Mutating a nanobody against a RelE/ParE family toxin

The target is a type II toxin-antitoxin system RelE/ParE family toxin from Pseudomonadota: MTLEPVSGAAKRAFDKLPKDAKEDFAKALQDVMNGRTPSMDFNPLNDLGKGIKGVIELKINGSPAYRTVYVAKFNNKVYLLHAFTKTTNGVDKQAMSVVVKRYKEIPK

The starting nanobody, numbered sequentially rather than by an antibody scheme, is: EVQLVESGGGVVQPGGSLRLSCVASRIGDNSFFIAWYRQTPGNQRDWLATISYKGNEYYADSVKGRFTVSRDNAKNTVYLQMNSLRPEDTALYYCRDLLFLYWGQGTLVTVSS

Here is the predicted structure of the unmutated complex.
């Protein structure tokens, strides 16, 4: 598989992360490109709406915490959907809205 | 706009070595990861190796121990050293920033007697 941001906006979101976070996420994304489970903490995101499946959130915990969101079920690619700094302890509704929007932008 | 140019491909005998180069026309804020891929006819591109801007090296199992990736930031260049080459390493080789949408033209490596 190859890795592709779904859009320039998705790429820019990832690029804003600190270099150490990007390093850790890139390692996990390389595992996914090889057909493996990511080598870091992750959550499947199952409640994003009808027809949205296979979305995974990679997690760096701490203060600050970071997230990178991908889906790897289309076009033999890992699609990067979003990346962000986690500022709350609960669901980040704005980030999930971005994920849903960008999922719909995947070429099918 | 970042442009990556691969070079160093050629014909080599089994057991031989080659070093490929990947020259970036621009590095920006040095935030990029450079990944090497290869492609055979009728197949998808396969990831081989990545080097981070910190110099950390990552390898696919298929090439671990035979291929070494390195970078020279002063020259905006990433290298892929390929040792103990086999006929199945015959492919078109590409370098790419891991998150860029663009592919270069590639450099052809042929392992044949």
């Amino acid at each position: 598989m190859t890795l592709e941001p779904v859009s320039g906006a998705a790429k820019r979101a990832f690029d804003k992360l600190p270099k150490d976070a990007k390093e850790d996420f890139a390692k996990a994304l390389q595992d996914v490109m090889n057909g493996r489970t990511p080598s870091m903490d992750f959550n499947p995101l199952n409640d994003l709406g009808k027809g949205i499946k296979g979305v995974i959130e990679l997690k760096i915990n701490g203060s600050p915490a970071y997230r990178t969101v991908y889906v790897a079920k289309f076009n033999n690619k890992v699609y990067l959907l979003h990346a962000f700094t986690k500022t709350t302890n609960g669901v980040d509704k704005q980030a999930m809205s971005v994920v849903v929007k960008r999922y719909k932008e995947i070429p099918k | 706009e970042v442009q990556l140019v691969e070079s160093g491909g050629g014909v080599v005998q089994p057991g031989g070595s080659l070093r490929l180069s990947c020259v970036a026309s621009r590095i920006g804020d040095n935030s990029f990861f450079i990944a090497w891929y290869r492609q055979t006819p009728g197949n998808q591109r396969d990831w081989l190796a990545t080097i981070s801007y910190k110099g950390n090296e990552y390898y696919a199992d298929s090439v671990k121990g035979r291929f070494t990736v390195s970078r020279d930031n002063a020259k905006n260049t990433v290298y892929l050293q390929m040792n103990s080459l086999r006929p199945e390493d015959t492919a078109l080789y590409y370098c790419r920033d891991l998150l860029f949408l663009y592919w270069g033209q590639g450099t052809l490596v042929t392992v044949s007697s």

All structures and binding outcomes here are computed predictions, not measurements.

Trial 1 makes Y58Q in the binder's CDR2 and L101V in CDR3, and the design ranks far better. Gln58 gives up the tyrosine's hydrogen bond to target Glu23 but still rests against helical Lys27 and Gln30. Val101 keeps target Pro5 and leaves Glu4. New backbone hydrogen bonds join binder Trp47 to target Met1, and binder Tyr59 and Asp61 to target Asn34. The smaller side chains may let the nanobody settle more closely, though neither can be credited alone. Both mutations are carried forward.

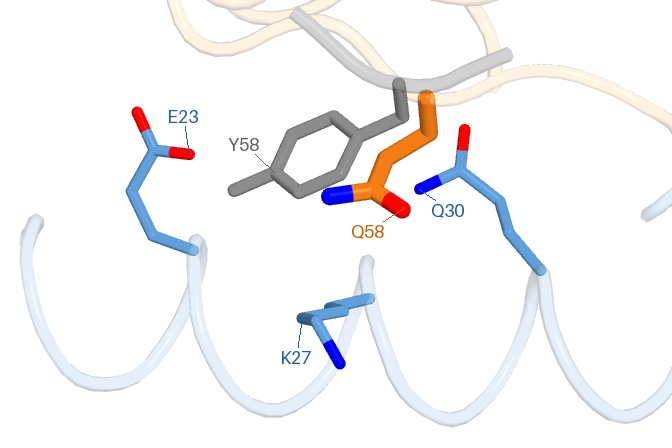
Y58Q beside target Glu23, Lys27 and Gln30, with the old side chain gray, the new one orange and target residues blue. These views use one predicted model apiece and draw its polar contacts as dashes; only those that persist from model to model count as bonds in the text.

Trial 2 combines N30S in CDR1 with L98M in CDR3. Computed binding goes down sharply, and neither is kept. Binder position 30 has no lasting contact as either residue. Leu98 lies against Leu3 on a target strand, whereas Met98 reaches the target's helical Gln30 and Met33 instead. Binder Phe32 loses target Lys19, and binder Trp47 loses its backbone bond to target Met1, suggesting a disturbance well beyond the mutated sites.

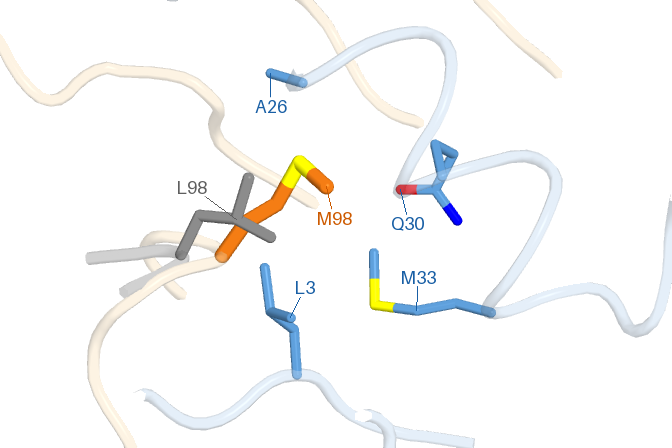
L98M among target Leu3, Ala26, Gln30 and Met33.

Trial 3 makes L98M alone and ranks far lower than the best design so far, so this mutation is enough to do the damage. Here Met98 retains target Leu3 while adding Ala26, Gln30 and Met33. However, binder Tyr59 loses its bond to target Asn34, and binder Arg96 loses a salt bridge with target Glu4. The longer side chain probably gains its contacts at the expense of the surrounding fit.

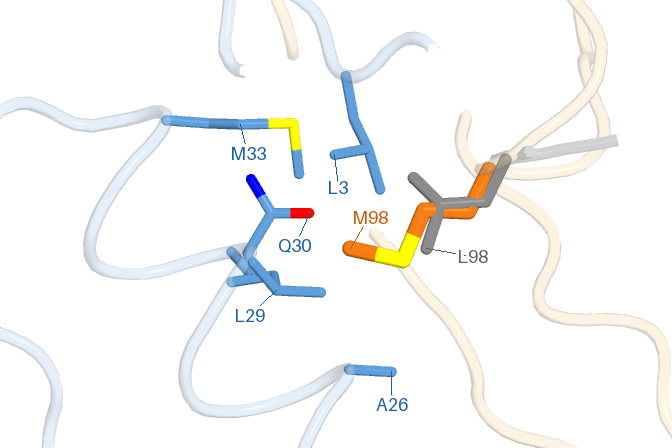
L98M with target Leu3, Ala26, Leu29, Gln30 and Met33.

In trial 4, F33Y in CDR1 and Y53L in CDR2 are computed to be strongly unfavorable. Binder Phe33 covers Lys22, Glu23 and Ala26 on the target helix, while Tyr33 keeps only Ala26 of these and picks up Lys27. Leu53 meets target Lys19 as the tyrosine did. The added hydroxyl at position 33 may not fit where the plain ring sits, but the pair leaves the cause open.

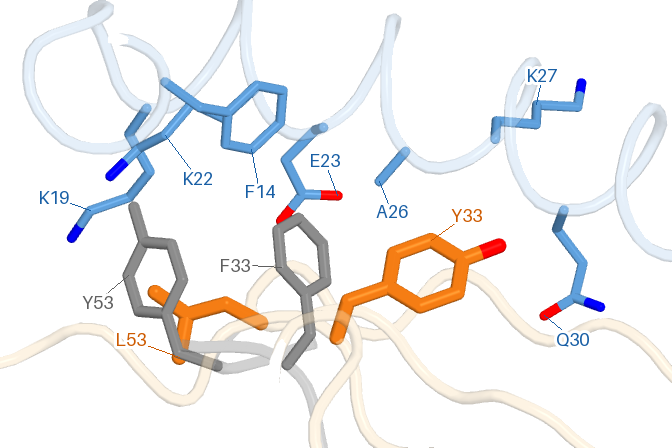
F33Y and Y53L near target Lys19, Lys22, Glu23, Ala26 and Lys27.

Trial 5 pairs F33Y with N56K in CDR2 and ranks far worse. Tyr33 again leaves target Lys22 and Glu23, this time forming a hydrogen bond to the backbone of target Lys27. Binder Asn56 has a hydrogen bond to target Glu23, which Lys56 only grazes. An opposite charge nearby does not guarantee a salt bridge, and the short amide seems better placed than the long lysine.

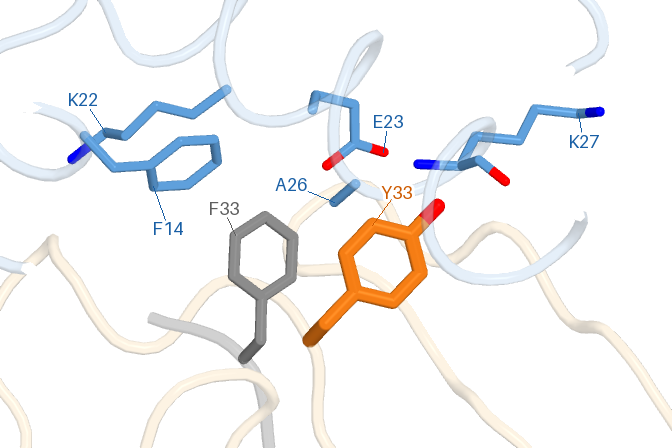
F33Y with target Phe14, Lys22, Glu23, Ala26 and Lys27.

With N56S and the CDR3 mutation L99Y, trial 6 is less likely to bind, by the model. Tyr99 keeps the leucine's contacts with target Leu3, Lys11 and Phe14 and adds a hydrogen bond to Asp15. Ser56, perhaps too short, loses the bond to target Glu23, and binder Arg96 lets go of both the target's Leu3 backbone and Glu4. The new bond apparently does not repay these losses.

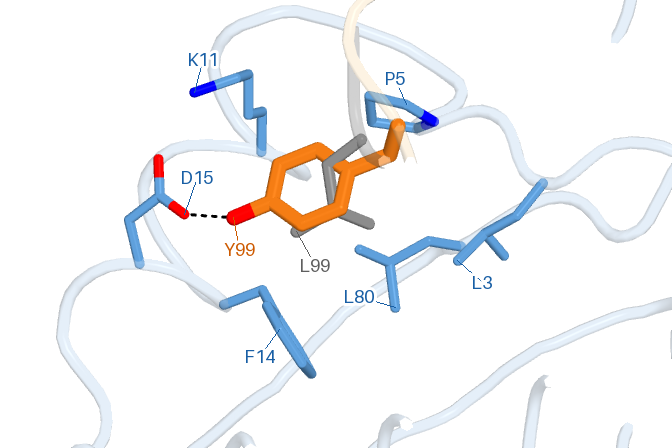
L99Y among target Leu3, Lys11, Phe14 and Asp15.

Trial 7 introduces F32Y in CDR1 and S52N in CDR2, and computed binding goes far down. In the best design so far, Phe32 lies along target Lys19, Lys22 and Glu23, and Ser52 donates a hydrogen bond to that glutamate. The variant cannot be placed reliably on the target, so there are no new contacts to explain the drop or assign it to either mutation.

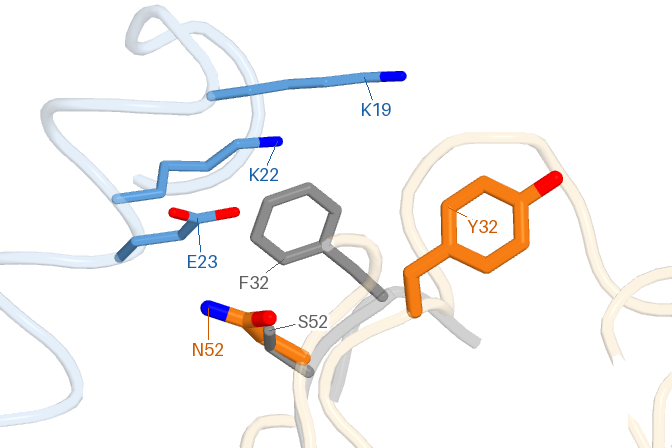
F32Y and S52N with target Lys19, Lys22 and Glu23.

Trial 8, Y53R with R96Y in CDR3, ranks much lower. Arg53 forms salt bridges with target Asp20 and Glu23, but also brings positive charge close to target Lys19, where the tyrosine simply rests. Tyr96 trades the arginine's polar links to target Leu3 and Glu4 for contact with Met33. The nanobody shifts, and its Phe32 and Phe33 both leave target Lys22. Attractive new charge pairs here come with a less favored overall arrangement.

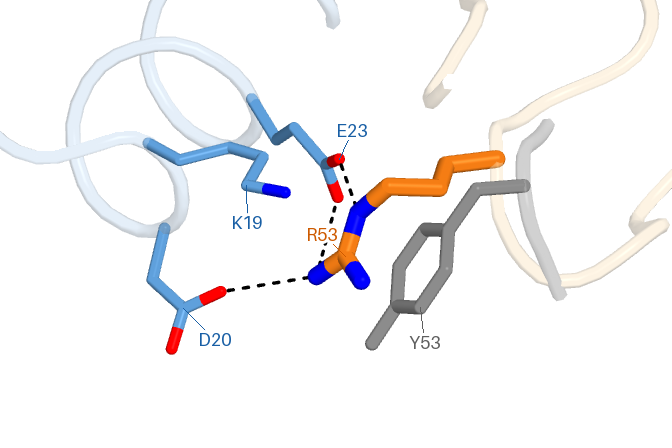
Y53R near target Lys19, Asp20 and Glu23, with the old binder overlaid on the new pose.

Trial 9 makes the single CDR3 mutation F100S, which ranks better and is carried forward. Phe100 only brushes target Glu4, and Ser100 has similarly faint contact with target Leu3, Glu4 and Pro5. Binder Phe32 loses target Lys22, and binder Tyr53 loses target Lys19, so the contacts do not explain the gain. A small polar residue may simply suit a loop position where a large hydrophobic ring has little to cover.

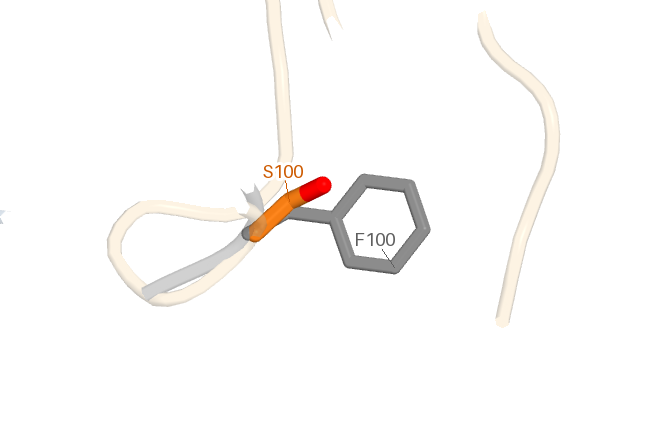
F100S, with no target residue close enough to be drawn.

Trial 10 applies F33L and L98E, a pair computed to be highly unfavorable. Leu33 holds target Ala26 but lacks the ring's reach to Lys22 and Glu23. Glu98 still meets target Leu3, now setting a charge against a nonpolar side chain. Either change could be costly, and a new hydrogen bond from binder Tyr37 to the target's Leu3 backbone does not rescue the design.

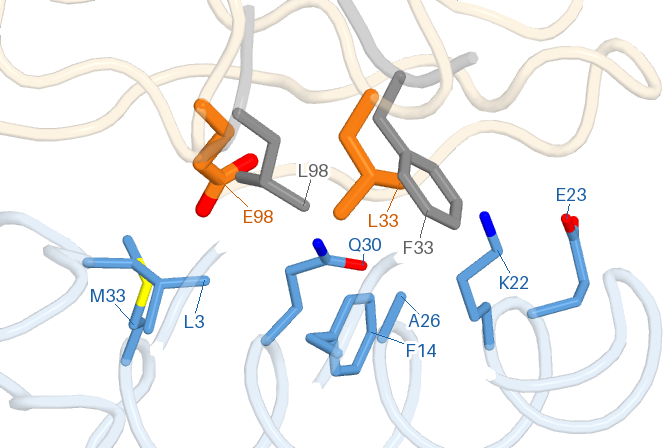
F33L and L98E with target Leu3, Lys22, Glu23 and Ala26.

Trial 11 combines the reversal Q58Y with L98I and ranks far worse. Tyr58 touches target Lys27 and Gln30 just as the glutamine does, without recovering its original bond to Glu23. Ile98 extends its contacts from target Leu3 to Ala26 and Met33, while binder Phe33 loses target Lys22 and binder Trp47 its bond to target Met1. Branching nearer the backbone may upset the fit, although the restored tyrosine could also contribute.

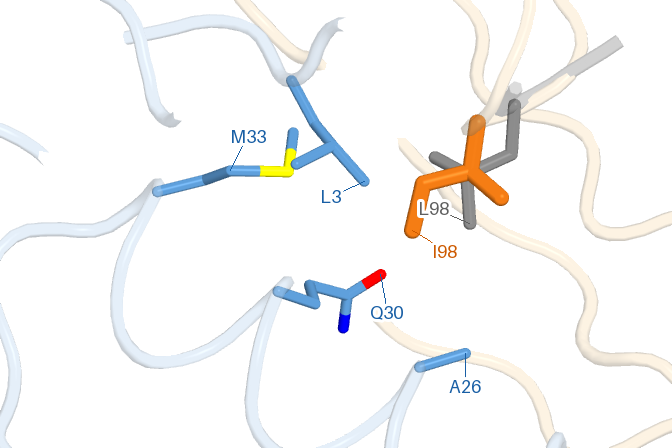
L98I among target Leu3, Ala26, Gln30 and Met33.

In trial 12, T50K in CDR2 and L99V leave the nanobody much less likely to bind, by the model. Thr50 normally sits against target Gln30 and hydrogen-bonds to it, while Leu99 reaches target Leu3, Lys11 and Phe14. No dependable bound arrangement emerges for the variant. Lysine may be too long for the first site, or valine too short for the second.

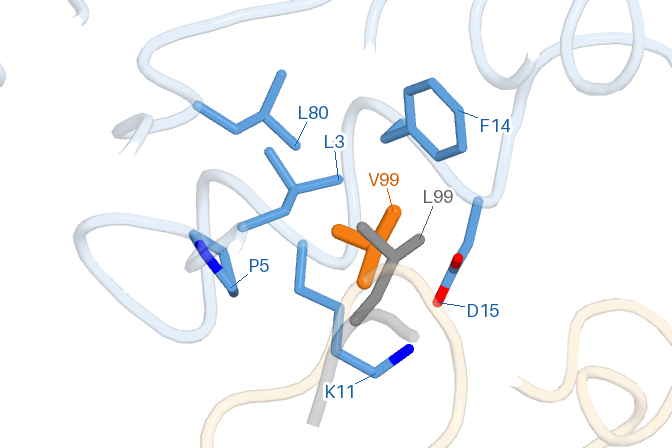
L99V with target Leu3, Lys11, Phe14 and Leu80.

Trial 13 makes R96D and L98Y, and computed binding goes down steeply. The mutations remove the arginine that engages the target's Leu3 backbone and Glu4, along with the leucine that lies against Leu3. The variant's position is too uncertain to read contacts from. Charge repulsion near target Glu4 and crowding by the tyrosine ring are both possible.

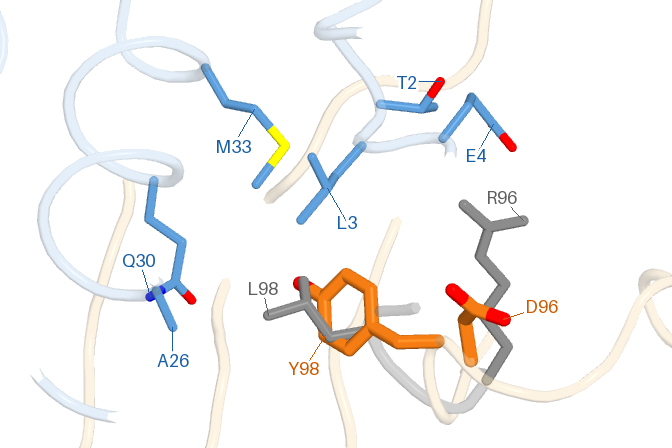
L98Y and R96D near target Thr2, Leu3, Glu4 and Met33, with the variant overlaid on the earlier design's pose.

Trial 14 pairs R96D with N56H and ranks about the same, leaving the best design so far in place. His56 preserves the hydrogen bond to target Glu23 and also leans against it. Asp96 makes no persistent contact, so the arginine's links to the target strand are gone. Either they are dispensable or the histidine compensates. This points toward L98Y as the larger problem in trial 13, without isolating it.

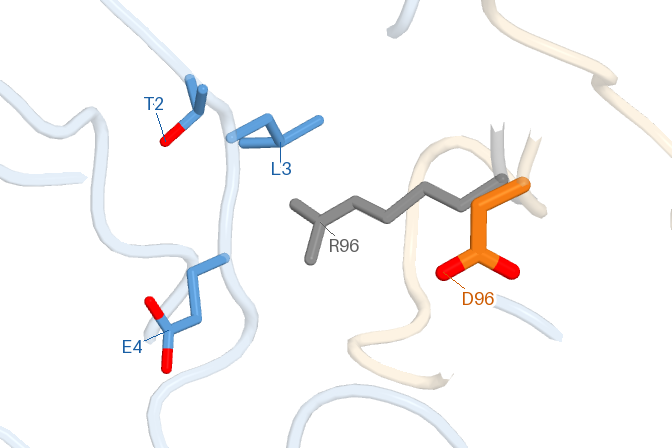
R96D beside target Thr2, Leu3 and Glu4.

Trial 15 brings Y59L in CDR2 together with L99F. Computed binding is essentially unchanged, and neither is kept. Leu59 loses the backbone hydrogen bond to target Asn34. Phe99 retains target Leu3 and Phe14 and exchanges Lys11 for Leu29 and Leu80. These nonpolar neighbors appear to accommodate a ring, though a gain there could be hiding a loss at position 59.

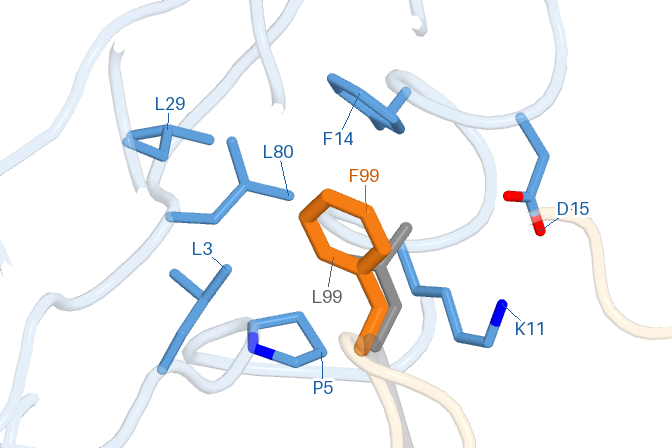
L99F among target Leu3, Lys11, Phe14, Leu29 and Leu80.

Trial 16, with T50W and L98N, ranks far lower. Trp50 spreads across target Ala26, Lys27 and Gln30 but lacks the threonine's hydrogen bond. Asn98 puts a polar amide against hydrophobic target Leu3 and now Met33 as well. Binder Phe33 moves from target Lys22 and Glu23 to Leu3 and Phe14, suggesting that the added bulk, the changed polarity or both disrupt the hold on the helix.

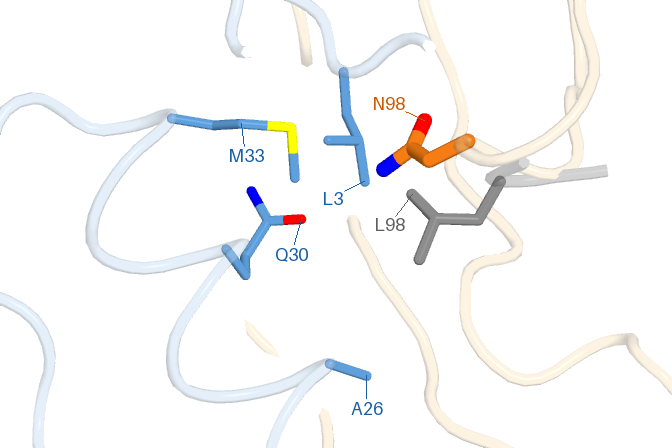
L98N with target Leu3, Ala26, Gln30 and Met33.

Trial 17 makes F32Y and Y53K, and the design ranks higher, so both are kept. Tyr32 preserves the ring's contacts with target Lys19 and Glu23 and adds a hydrogen bond to Glu23. Binder position 53 has no stable contact before or after. The new bond is a plausible source of the gain, though the lysine may also help near this acidic patch. F32Y is evidently tolerable here, which casts suspicion on S52N in trial 7.

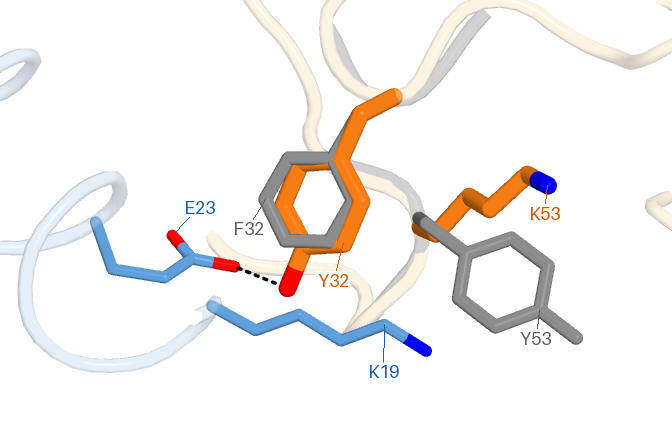
F32Y and Y53K with target Lys19 and Glu23.

The best design overall carries F32Y, Y53K, Y58Q, F100S and L101V. It ranks far better than the start and has a confidently predicted interface: EVQLVESGGGVVQPGGSLRLSCVASRIGDNSYFIAWYRQTPGNQRDWLATISKKGNEQYADSVKGRFTVSRDNAKNTVYLQMNSLRPEDTALYYCRDLLSVYWGQGTLVTVSS

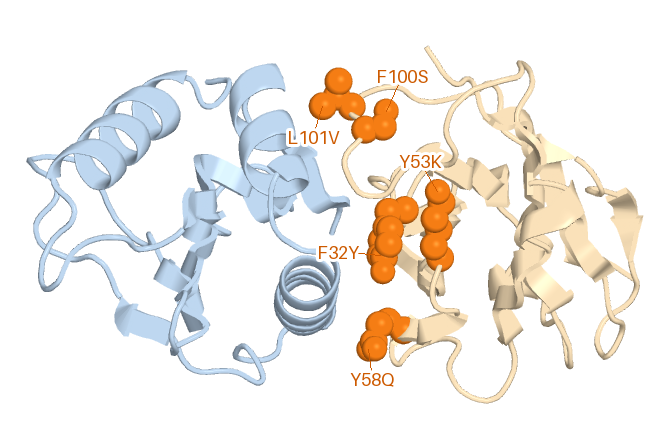
The whole final complex, with the target pale blue, the binder pale orange and side chains that differ from the start as orange spheres.

Along the target helix from Lys19 to Asn34, the predictions favor aromatic rings beside well-placed polar groups. Target Glu23 takes hydrogen bonds from binder Tyr32, Ser52 and Asn56, and target Asp20 pairs with binder Lys54. Binder position 33 does best as phenylalanine, while Thr50 and Gln58 suit target Gln30. Variants enlarging binder position 50 or 52, or losing the bond from position 56, all rank lower, though each carries a second mutation.

At the target's first strand, the predictions favor hydrophobic side chains of the right shape around Leu3. Binder position 98 does best as leucine: every design replacing it ranks far worse, although only methionine is tested alone. Position 99 appears to accept leucine or phenylalanine, and the smaller Ser100 and Val101 suffice beside it. Binder Arg96 bonds to this strand but may be replaceable.

The framework also carries the interface, with binder Tyr37 and Trp103 on target Thr2, binder Gln44 on target Asn76, binder Trp47 on target Met1, and binder Asp61 on target Asn34 and Arg36. The predictions favor preserving this broad fit, and avoiding extra bulk or charge that gains local contacts while loosening those elsewhere.